# Nanobody variants against the Pasteuria anti-sigma F factor antagonist

Target, the anti-sigma F factor antagonist from Pasteuria: MSLQFQMCVLQHVLVVRLSGELDHHTGKKLREVVDDALAKGEISDVVFNMEELTFMDSSGLGVMLGRYRRITKNGGRLIFCSVQPAILRLMEMVGLCKLATLYDSERIAVASCEVAS

Starting nanobody, numbered sequentially along its chain: QVQLQESGGGLVQAGGSLRLSCTTSGFISSFTLISWFRQAPGEEREFVGAILVSLGSTEYADSVEGRFTISRDNAKNTFYLQMNSLKTEDTAVYYCARRDVSKGPGSFEEAFDVWGQGTQVTVSS

Here is the predicted structure of the unmutated complex.
Amino acid sequence: MSLQFQMCVLQHVLVVRLSGELDHHTGKKLREVVDDALAKGEISDVVFNMEELTFMDSSGLGVMLGRYRRITKNGGRLIFCSVQPAILRLMEMVGLCKLATLYDSERIAVASCEVAS
Amino acid sequence: QVQLQESGGGLVQAGGSLRLSCTTSGFISSFTLISWFRQAPGEEREFVGAILVSLGSTEYADSVEGRFTISRDNAKNTFYLQMNSLKTEDTAVYYCARRDVSKGPGSFEEAFDVWGQGTQVTVSS
């Protein structure tokens, strides 16, 4: 199965919209693309919009942990929004919900980055 | 009371391999993050890699990606760092550390609250 993603930058916030499945095949590409965007030096917070993400496994969790480490090293935040129930249960089971902030929508998630600064 | 003890350090030639062990005492919950850090003389401590205990998810520093692997032996309560294709810049004291992810958001490295004593790895040319 494939992963499709769309990225945009709103001031200092990178928004990554995920569709499909995040696994060991697709996770490597996501890591590379997000890391390239972060390397430009103007991004402090990352919002993952998970509305259309239907599957995530242990490899996908590793990708998210790595993004958490990288973003928080410089004082930024990793944020998720619109997480589907099955993926939310996985994130709760492993404690990822304790490491990152979750919101119901992308609009609210992006707005939180403007207030937090 | 969780305690961590590293072992397996030593002298190895560049291009060689070495496996470090982090032996745990006490309970390791599924919310535990085990990480390896290293510190070379005169440098700040740097992240090497981590494993999320619940599902075995791993993340590595760019400098070691593809060369180092973290794994666990549940029967021995031991976590391993397998280091392959070693380079002289890998010379450092290696530490294992524990974080409970239930502590919530914050700086990744500052939340590690249990540390081992360290084991020296020296890579000669």

Nothing here was measured in the laboratory: all structures and effects on binding are a model's predictions.

1. The edit G106->V, in the binder's CDR3, makes predicted affinity fall sharply. In the starting design, the backbone of G106 forms a hydrogen bond with target Y68; with valine, the model finds no reliable way to place the binder. Glycine permits backbone angles that a branched residue resists, so the loop may need it to reach Y68. The start remains the best design so far.

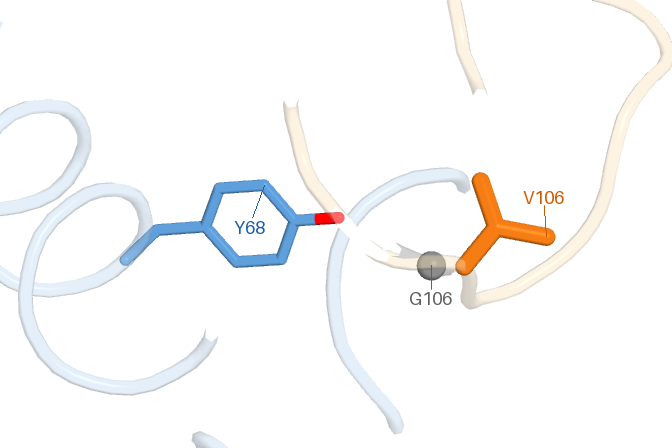
G106->V beside target Y68, with the old side chain in gray, the new one in orange and target residues in blue. Only one of the repeated predictions is pictured each time, with dashes for its possible hydrogen bonds; the discussion ignores those that don't recur across predictions.

2. With G106->F at the same position, the nanobody is expected to be a much weaker binder. Its placement is again uncertain, so the bond to target Y68 cannot be traced. A flat aromatic ring fails as valine does, suggesting that the position lacks room or needs glycine's flexibility. G106 stays.

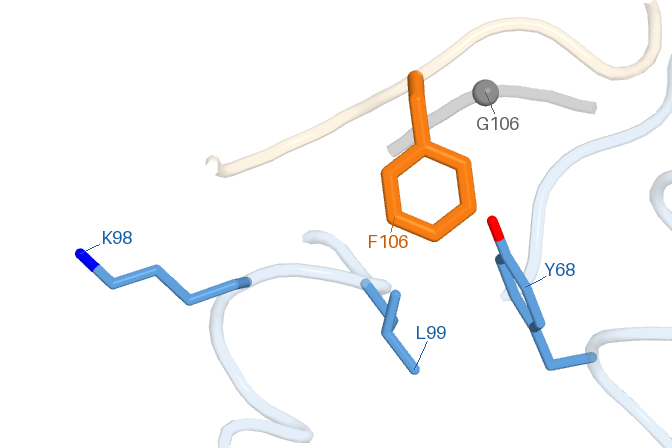
G106->F overlaid on the earlier design's pose, with target Y68, K98 and L99.

3. This variant pairs V101->M with F108->Q in CDR3, and the modelled interface deteriorates severely. Binder V101 had rested against target G95 and L99, and binder F108 against Y68 and R69; the variant has no dependable bound structure. Methionine is longer and more flexible than valine, while glutamine replaces a broad ring with a polar amide. Either could be responsible, and neither is kept.

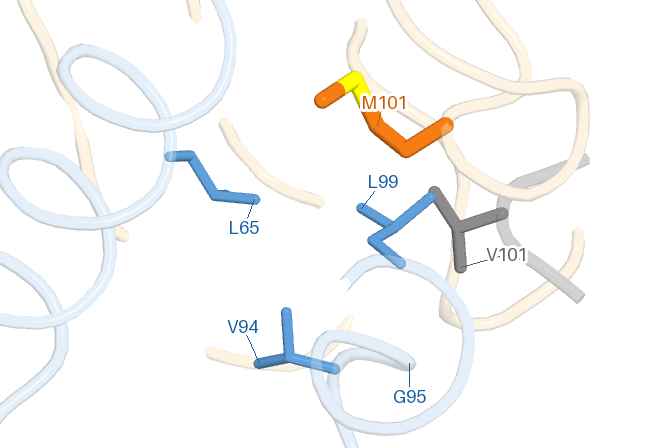
V101->M with target L65, V94, G95 and L99.

4. When S54->G and T58->E are made together in CDR2, predicted affinity rises. Binder S54 lay against target V94, which G54 only grazes, and binder position 58 has marginal contact with target G62 both before and after. The gains appear elsewhere: binder S30 now hydrogen-bonds to the backbone of target M93, and binder L55 reaches target L90. Binder R99 loses its packing against target Y68 but keeps its hydrogen bond. The loops may be settling a little differently, though neither edit can be credited alone. This variant becomes the best design so far, and both edits carry forward.

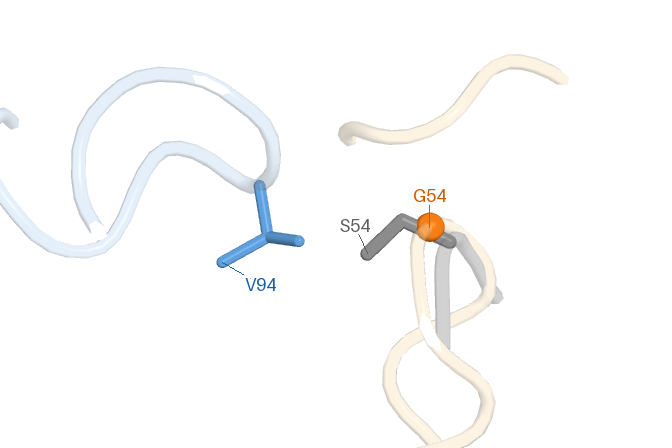
S54->G next to target V94.

5. After L55->Q in CDR2, the modelled interface deteriorates greatly. Binder L55 had nestled among target L90, M93 and V94, a nonpolar patch on a helix, and the glutamine variant cannot be docked with confidence. Glutamine is close to leucine in size, but burying its amide without hydrogen-bond partners is costly, which may explain the loss. The edit is dropped.

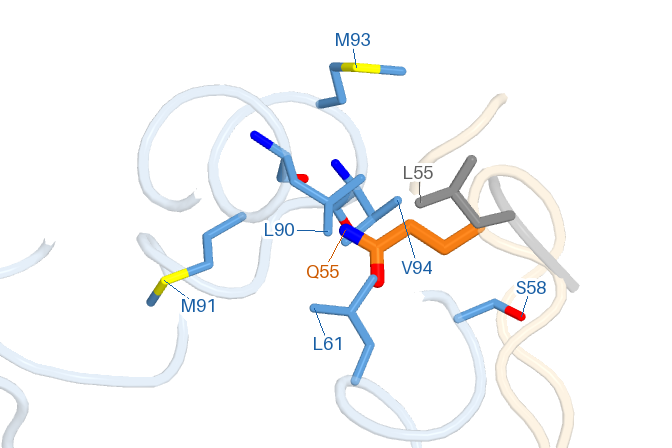
L55->Q overlaid on the earlier pose, with target residues including L90, M93 and V94.

6. The CDR3 edit G104->W sends predicted affinity falling steeply. Binder G104 only skims target K98 and L99, yet tryptophan here leaves the complex without a trustworthy arrangement. A residue that makes little contact does not necessarily have free space beside it: the large ring may crowd the target or distort the loop. Glycine is retained.

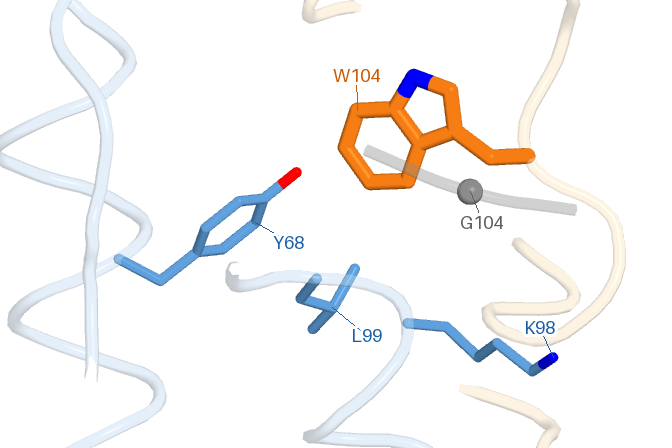
G104->W superimposed on the earlier pose, with target Y68, K98 and L99.

7. Combining S57->D in CDR2 with G104->M in CDR3 gives what is expected to be a far weaker binder. Binder S57 had hydrogen-bonded to the backbone of target S58 and leaned on target L61, while binder G104 sat at the edge of K98 and L99. No new contacts can be assigned reliably. A charge beside nonpolar L61 could be unfavorable, as could a side chain at 104, and the pair does not separate these causes. Both edits are discarded.

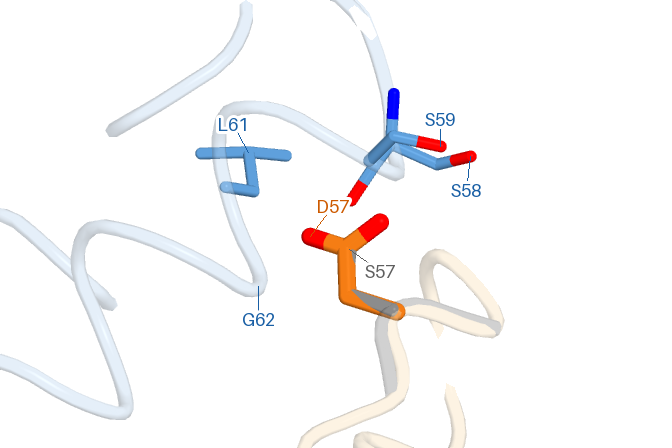
S57->D overlaid on the earlier pose, with target S58, S59, L61 and G62.

8. With R99->W and P105->S, both in CDR3, predicted affinity falls a long way. Binder R99 had supplied a hydrogen bond to target Y68, and binder P105 had pressed against target L99; afterward the binding mode is unresolved. Tryptophan lacks arginine's flexible reach, and serine gives up proline's rigid, nonpolar ring. Either change could unsettle the loop, and the best design so far is unchanged.

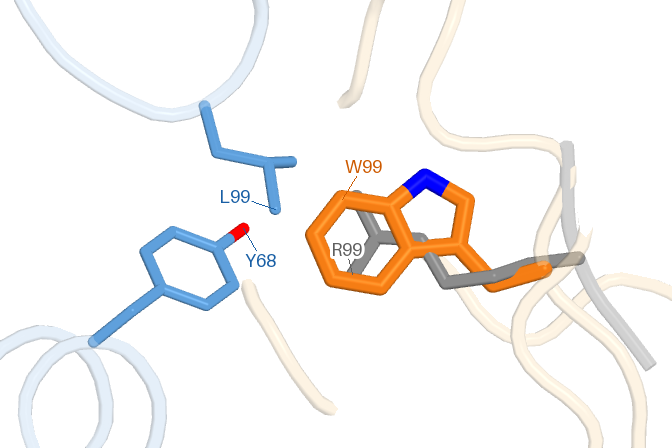
R99->W set onto the earlier pose, with target Y68 and L99.

9. The pair F31->T in CDR1 and S57->I in CDR2 leaves predicted affinity about level. Binder F31 covered target V94 and G95, whereas T31 reaches only V94. Binder I57 gives up serine's hydrogen bond but keeps the contact with target L61 and also lies against S58 and V94. Elsewhere, binder L33 leaves target L65, binder L55 leaves target L90, and the backbone of binder Y60 loses a hydrogen bond to target R31. A gain at one site may offset a loss at the other, or both edits may be nearly neutral. Neither carries forward.

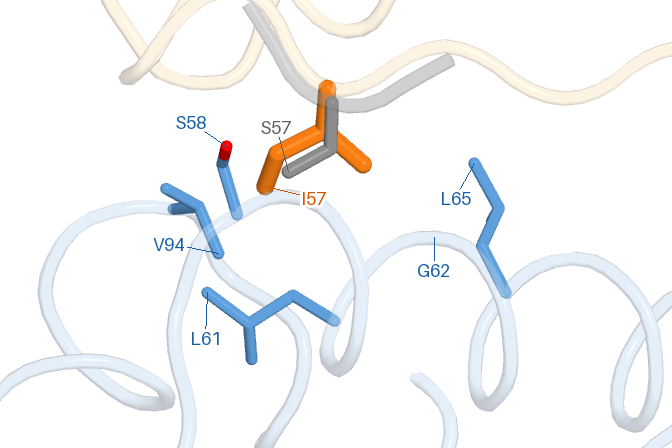
S57->I among target S58, L61, G62, L65 and V94.

10. Making L55->R in CDR2 causes the modelled interface to deteriorate badly. Leucine's contacts with target L90, M93 and V94 give way to a complex the model cannot settle. Arginine has a partly nonpolar stem, but its charged tip is a poor match for these residues. Together with the glutamine result, this suggests that the patch prefers a hydrophobic partner. L55 stays.

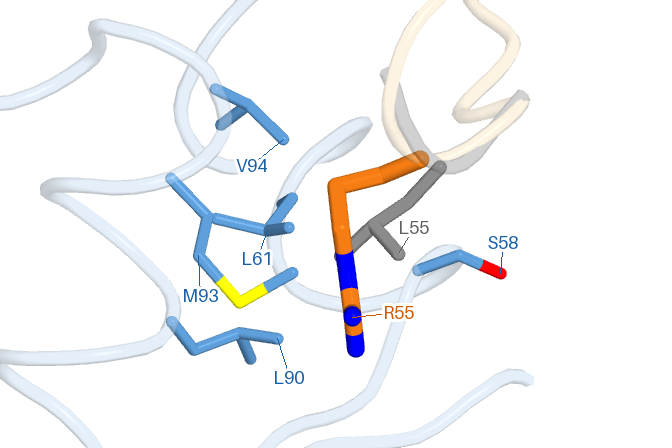
L55->R overlaid on the earlier pose, with target S58, L61, L90, M93 and V94.

11. The variant carrying G54->S and L55->G in CDR2 is expected to be a much weaker binder. Binder G54 had only brushed target V94, while L55 covered target L90, M93 and V94; the new arrangement is too uncertain to read. Serine at 54 was compatible with the starting interface, so removal of the leucine side chain is the likelier cause, although it is not tested alone. Both edits are set aside.

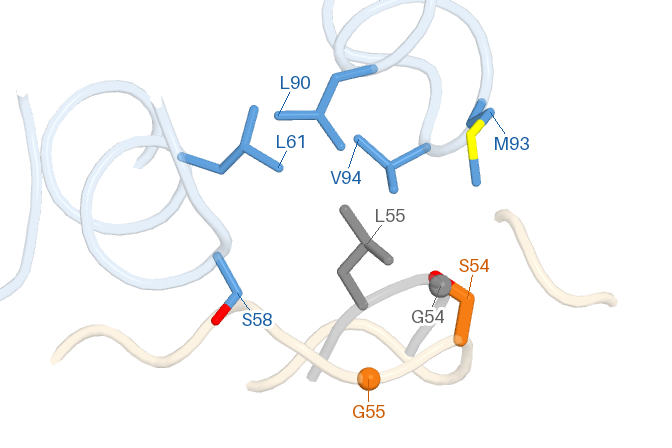
L55->G and G54->S superimposed on the earlier pose, with target S58, L61, L90, M93 and V94.

12. For L52->I in CDR2, predicted affinity falls drastically. Binder L52 had sat against target V94, and with isoleucine no convincing complex emerges. The two residues have the same size and similar hydrophobicity, so the contacts do not explain so large a change. Isoleucine branches closer to the backbone, which might disturb a snug fit. Leucine is kept.

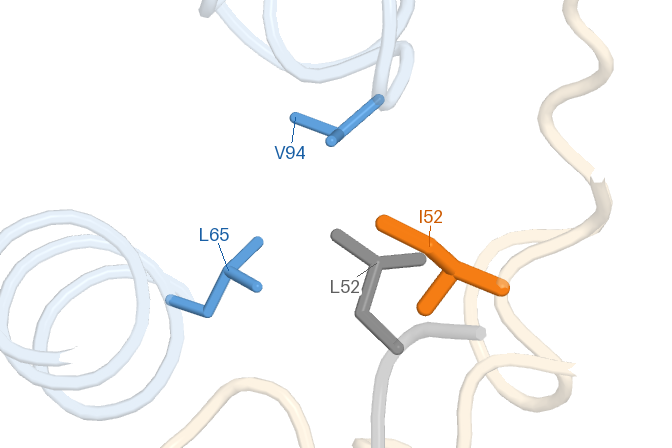
L52->I with target L65 and V94.

13. The modelled interface deteriorates heavily with E59->W in CDR2. Binder E59 had lain over target G66 and formed a salt bridge with target R69, while the variant has no well-defined position on the target. Tryptophan cannot replace the charge pairing, and its bulk may not fit so close to the helix. The edit is rejected.

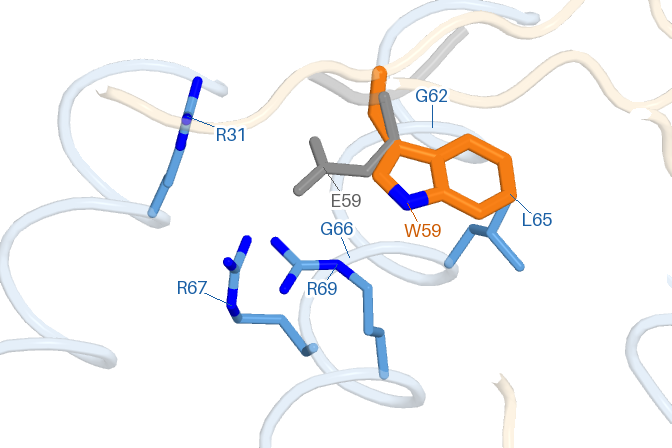
E59->W overlaid on the earlier pose, with target residues including L65, G66 and R69.

14. With R99->I and G104->Y in CDR3, the nanobody is expected to be a far weaker binder. Neither the hydrogen bond from binder R99 to target Y68 nor the light contact of binder G104 with K98 and L99 has a reliably modelled replacement. Isoleucine's side chain cannot donate that bond, and tyrosine adds bulk where tryptophan alone fared poorly. The blame cannot be divided, and neither edit is retained.

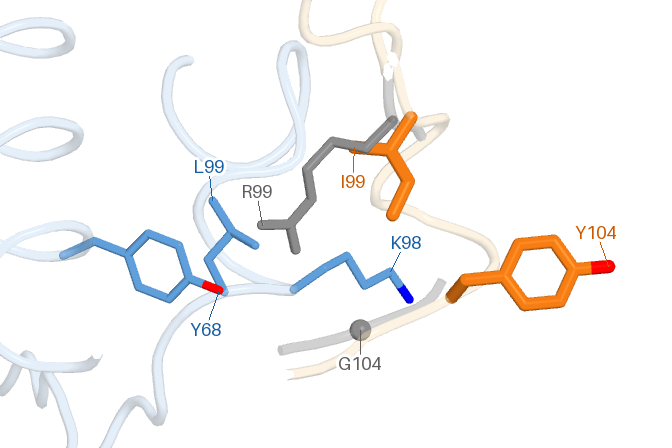
G104->Y and R99->I set onto the earlier pose, with target Y68, K98 and L99.

15. With S57->V in CDR2, predicted affinity rises sharply. Binder V57 loses serine's hydrogen bond to the backbone of target S58 and stays against target L61. Binder L33 also loses contact with target L65, and binder L55 with target L90, so the contacts alone do not account for the gain. A plausible reading is that a compact nonpolar side chain suits L61 and is cheaper to bury than a hydroxyl. The similar isoleucine brought no net gain, but it is larger and came with F31->T, which may have masked a benefit. This variant becomes the best design so far.

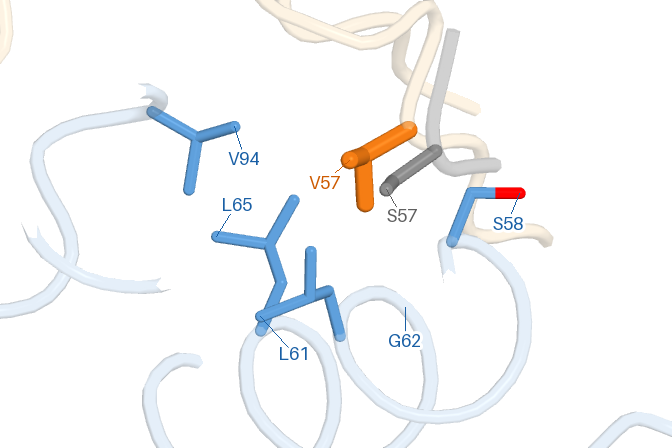
S57->V among target S58, L61, G62, L65 and V94.

16. Adding G104->M and F108->V in CDR3 makes the modelled interface deteriorate severely. Binder F108 had spread across target Y68 and R69, with a hydrogen bond from its backbone to target T72, and binder G104 had just reached K98 and L99. The variant cannot be placed with any certainty. Valine probably covers less surface than the ring, and methionine may crowd the loop, but their effects are not separated. Both are dropped.

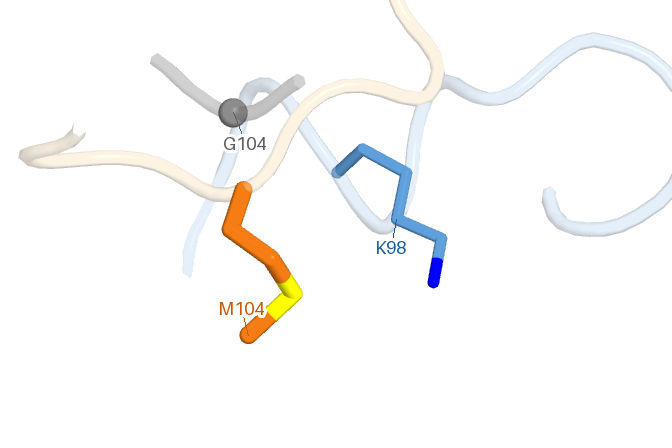
G104->M overlaid on the earlier pose, beside target K98.

17. When V101->I joins G106->Y in CDR3, predicted affinity falls steeply. Binder V101 had fitted against target G95 and L99, and the backbone of binder G106 had bonded to target Y68; the variant yields no credible bound structure. Valine and phenylalanine at 106 each caused a large loss alone, so tyrosine there could explain the result, leaving the effect of I101 unknown. Neither edit is kept.

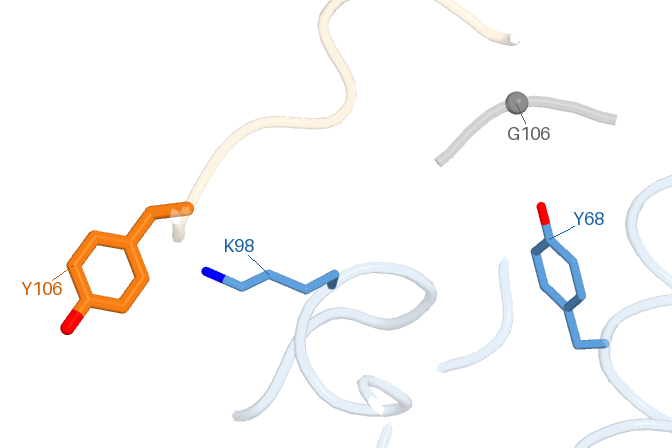
G106->Y superimposed on the earlier pose, with target Y68 and K98.

The best design overall is variant 15, which carries S54->G, T58->E and S57->V. Its interface is modelled with confidence, and it is expected to be a much stronger binder than the start.

Its sequence: QVQLQESGGGLVQAGGSLRLSCTTSGFISSFTLISWFRQAPGEEREFVGAILVGLGVEEYADSVEGRFTISRDNAKNTFYLQMNSLKTEDTAVYYCARRDVSKGPGSFEEAFDVWGQGTQVTVSS

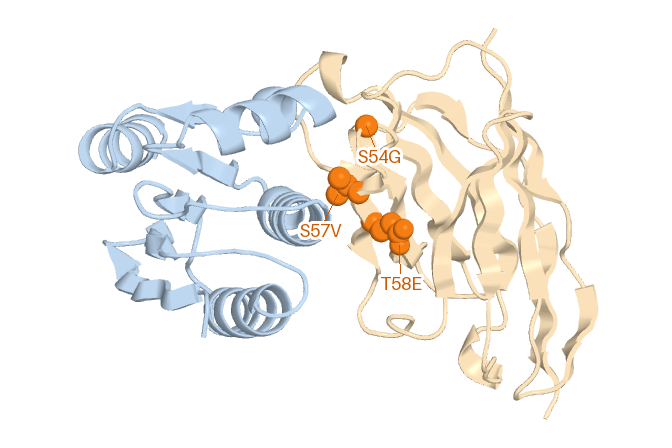
The whole final complex, with the target in pale blue, the binder in pale orange and the side chains that differ from the start as orange spheres.

Against this target, the predictions favor nonpolar CDR2 side chains of well-matched shape: binder V57 on target L61, binder L55 on target M93 and V94, and binder L52 on target V94. Valine at 57 is the one gain traced to a single edit, while G54 and E58 are favored as a pair. From CDR1, F31 covers target V94 and G95, and S30 hydrogen-bonds to the backbone of target M93.

Around target Y68 and R69, the favored binder mixes polar and aromatic contacts. Its acidic E59 pairs with R69, its F47 lies against that same arginine, and its F108 spans both residues, while R99 and the backbone of G106 hydrogen-bond to Y68. Binder V101 and P105 provide compact nonpolar cover for target L99. Positions 99, 101, 105 and 108 were changed only in pairs, so their individual needs are less certain.

The predictions argue against polar or charged residues at binder position 55, isoleucine at 52, and a bulky neutral ring in place of E59. They also favor keeping glycine at 104 and 106, where every variant with a larger residue is expected to bind far more weakly.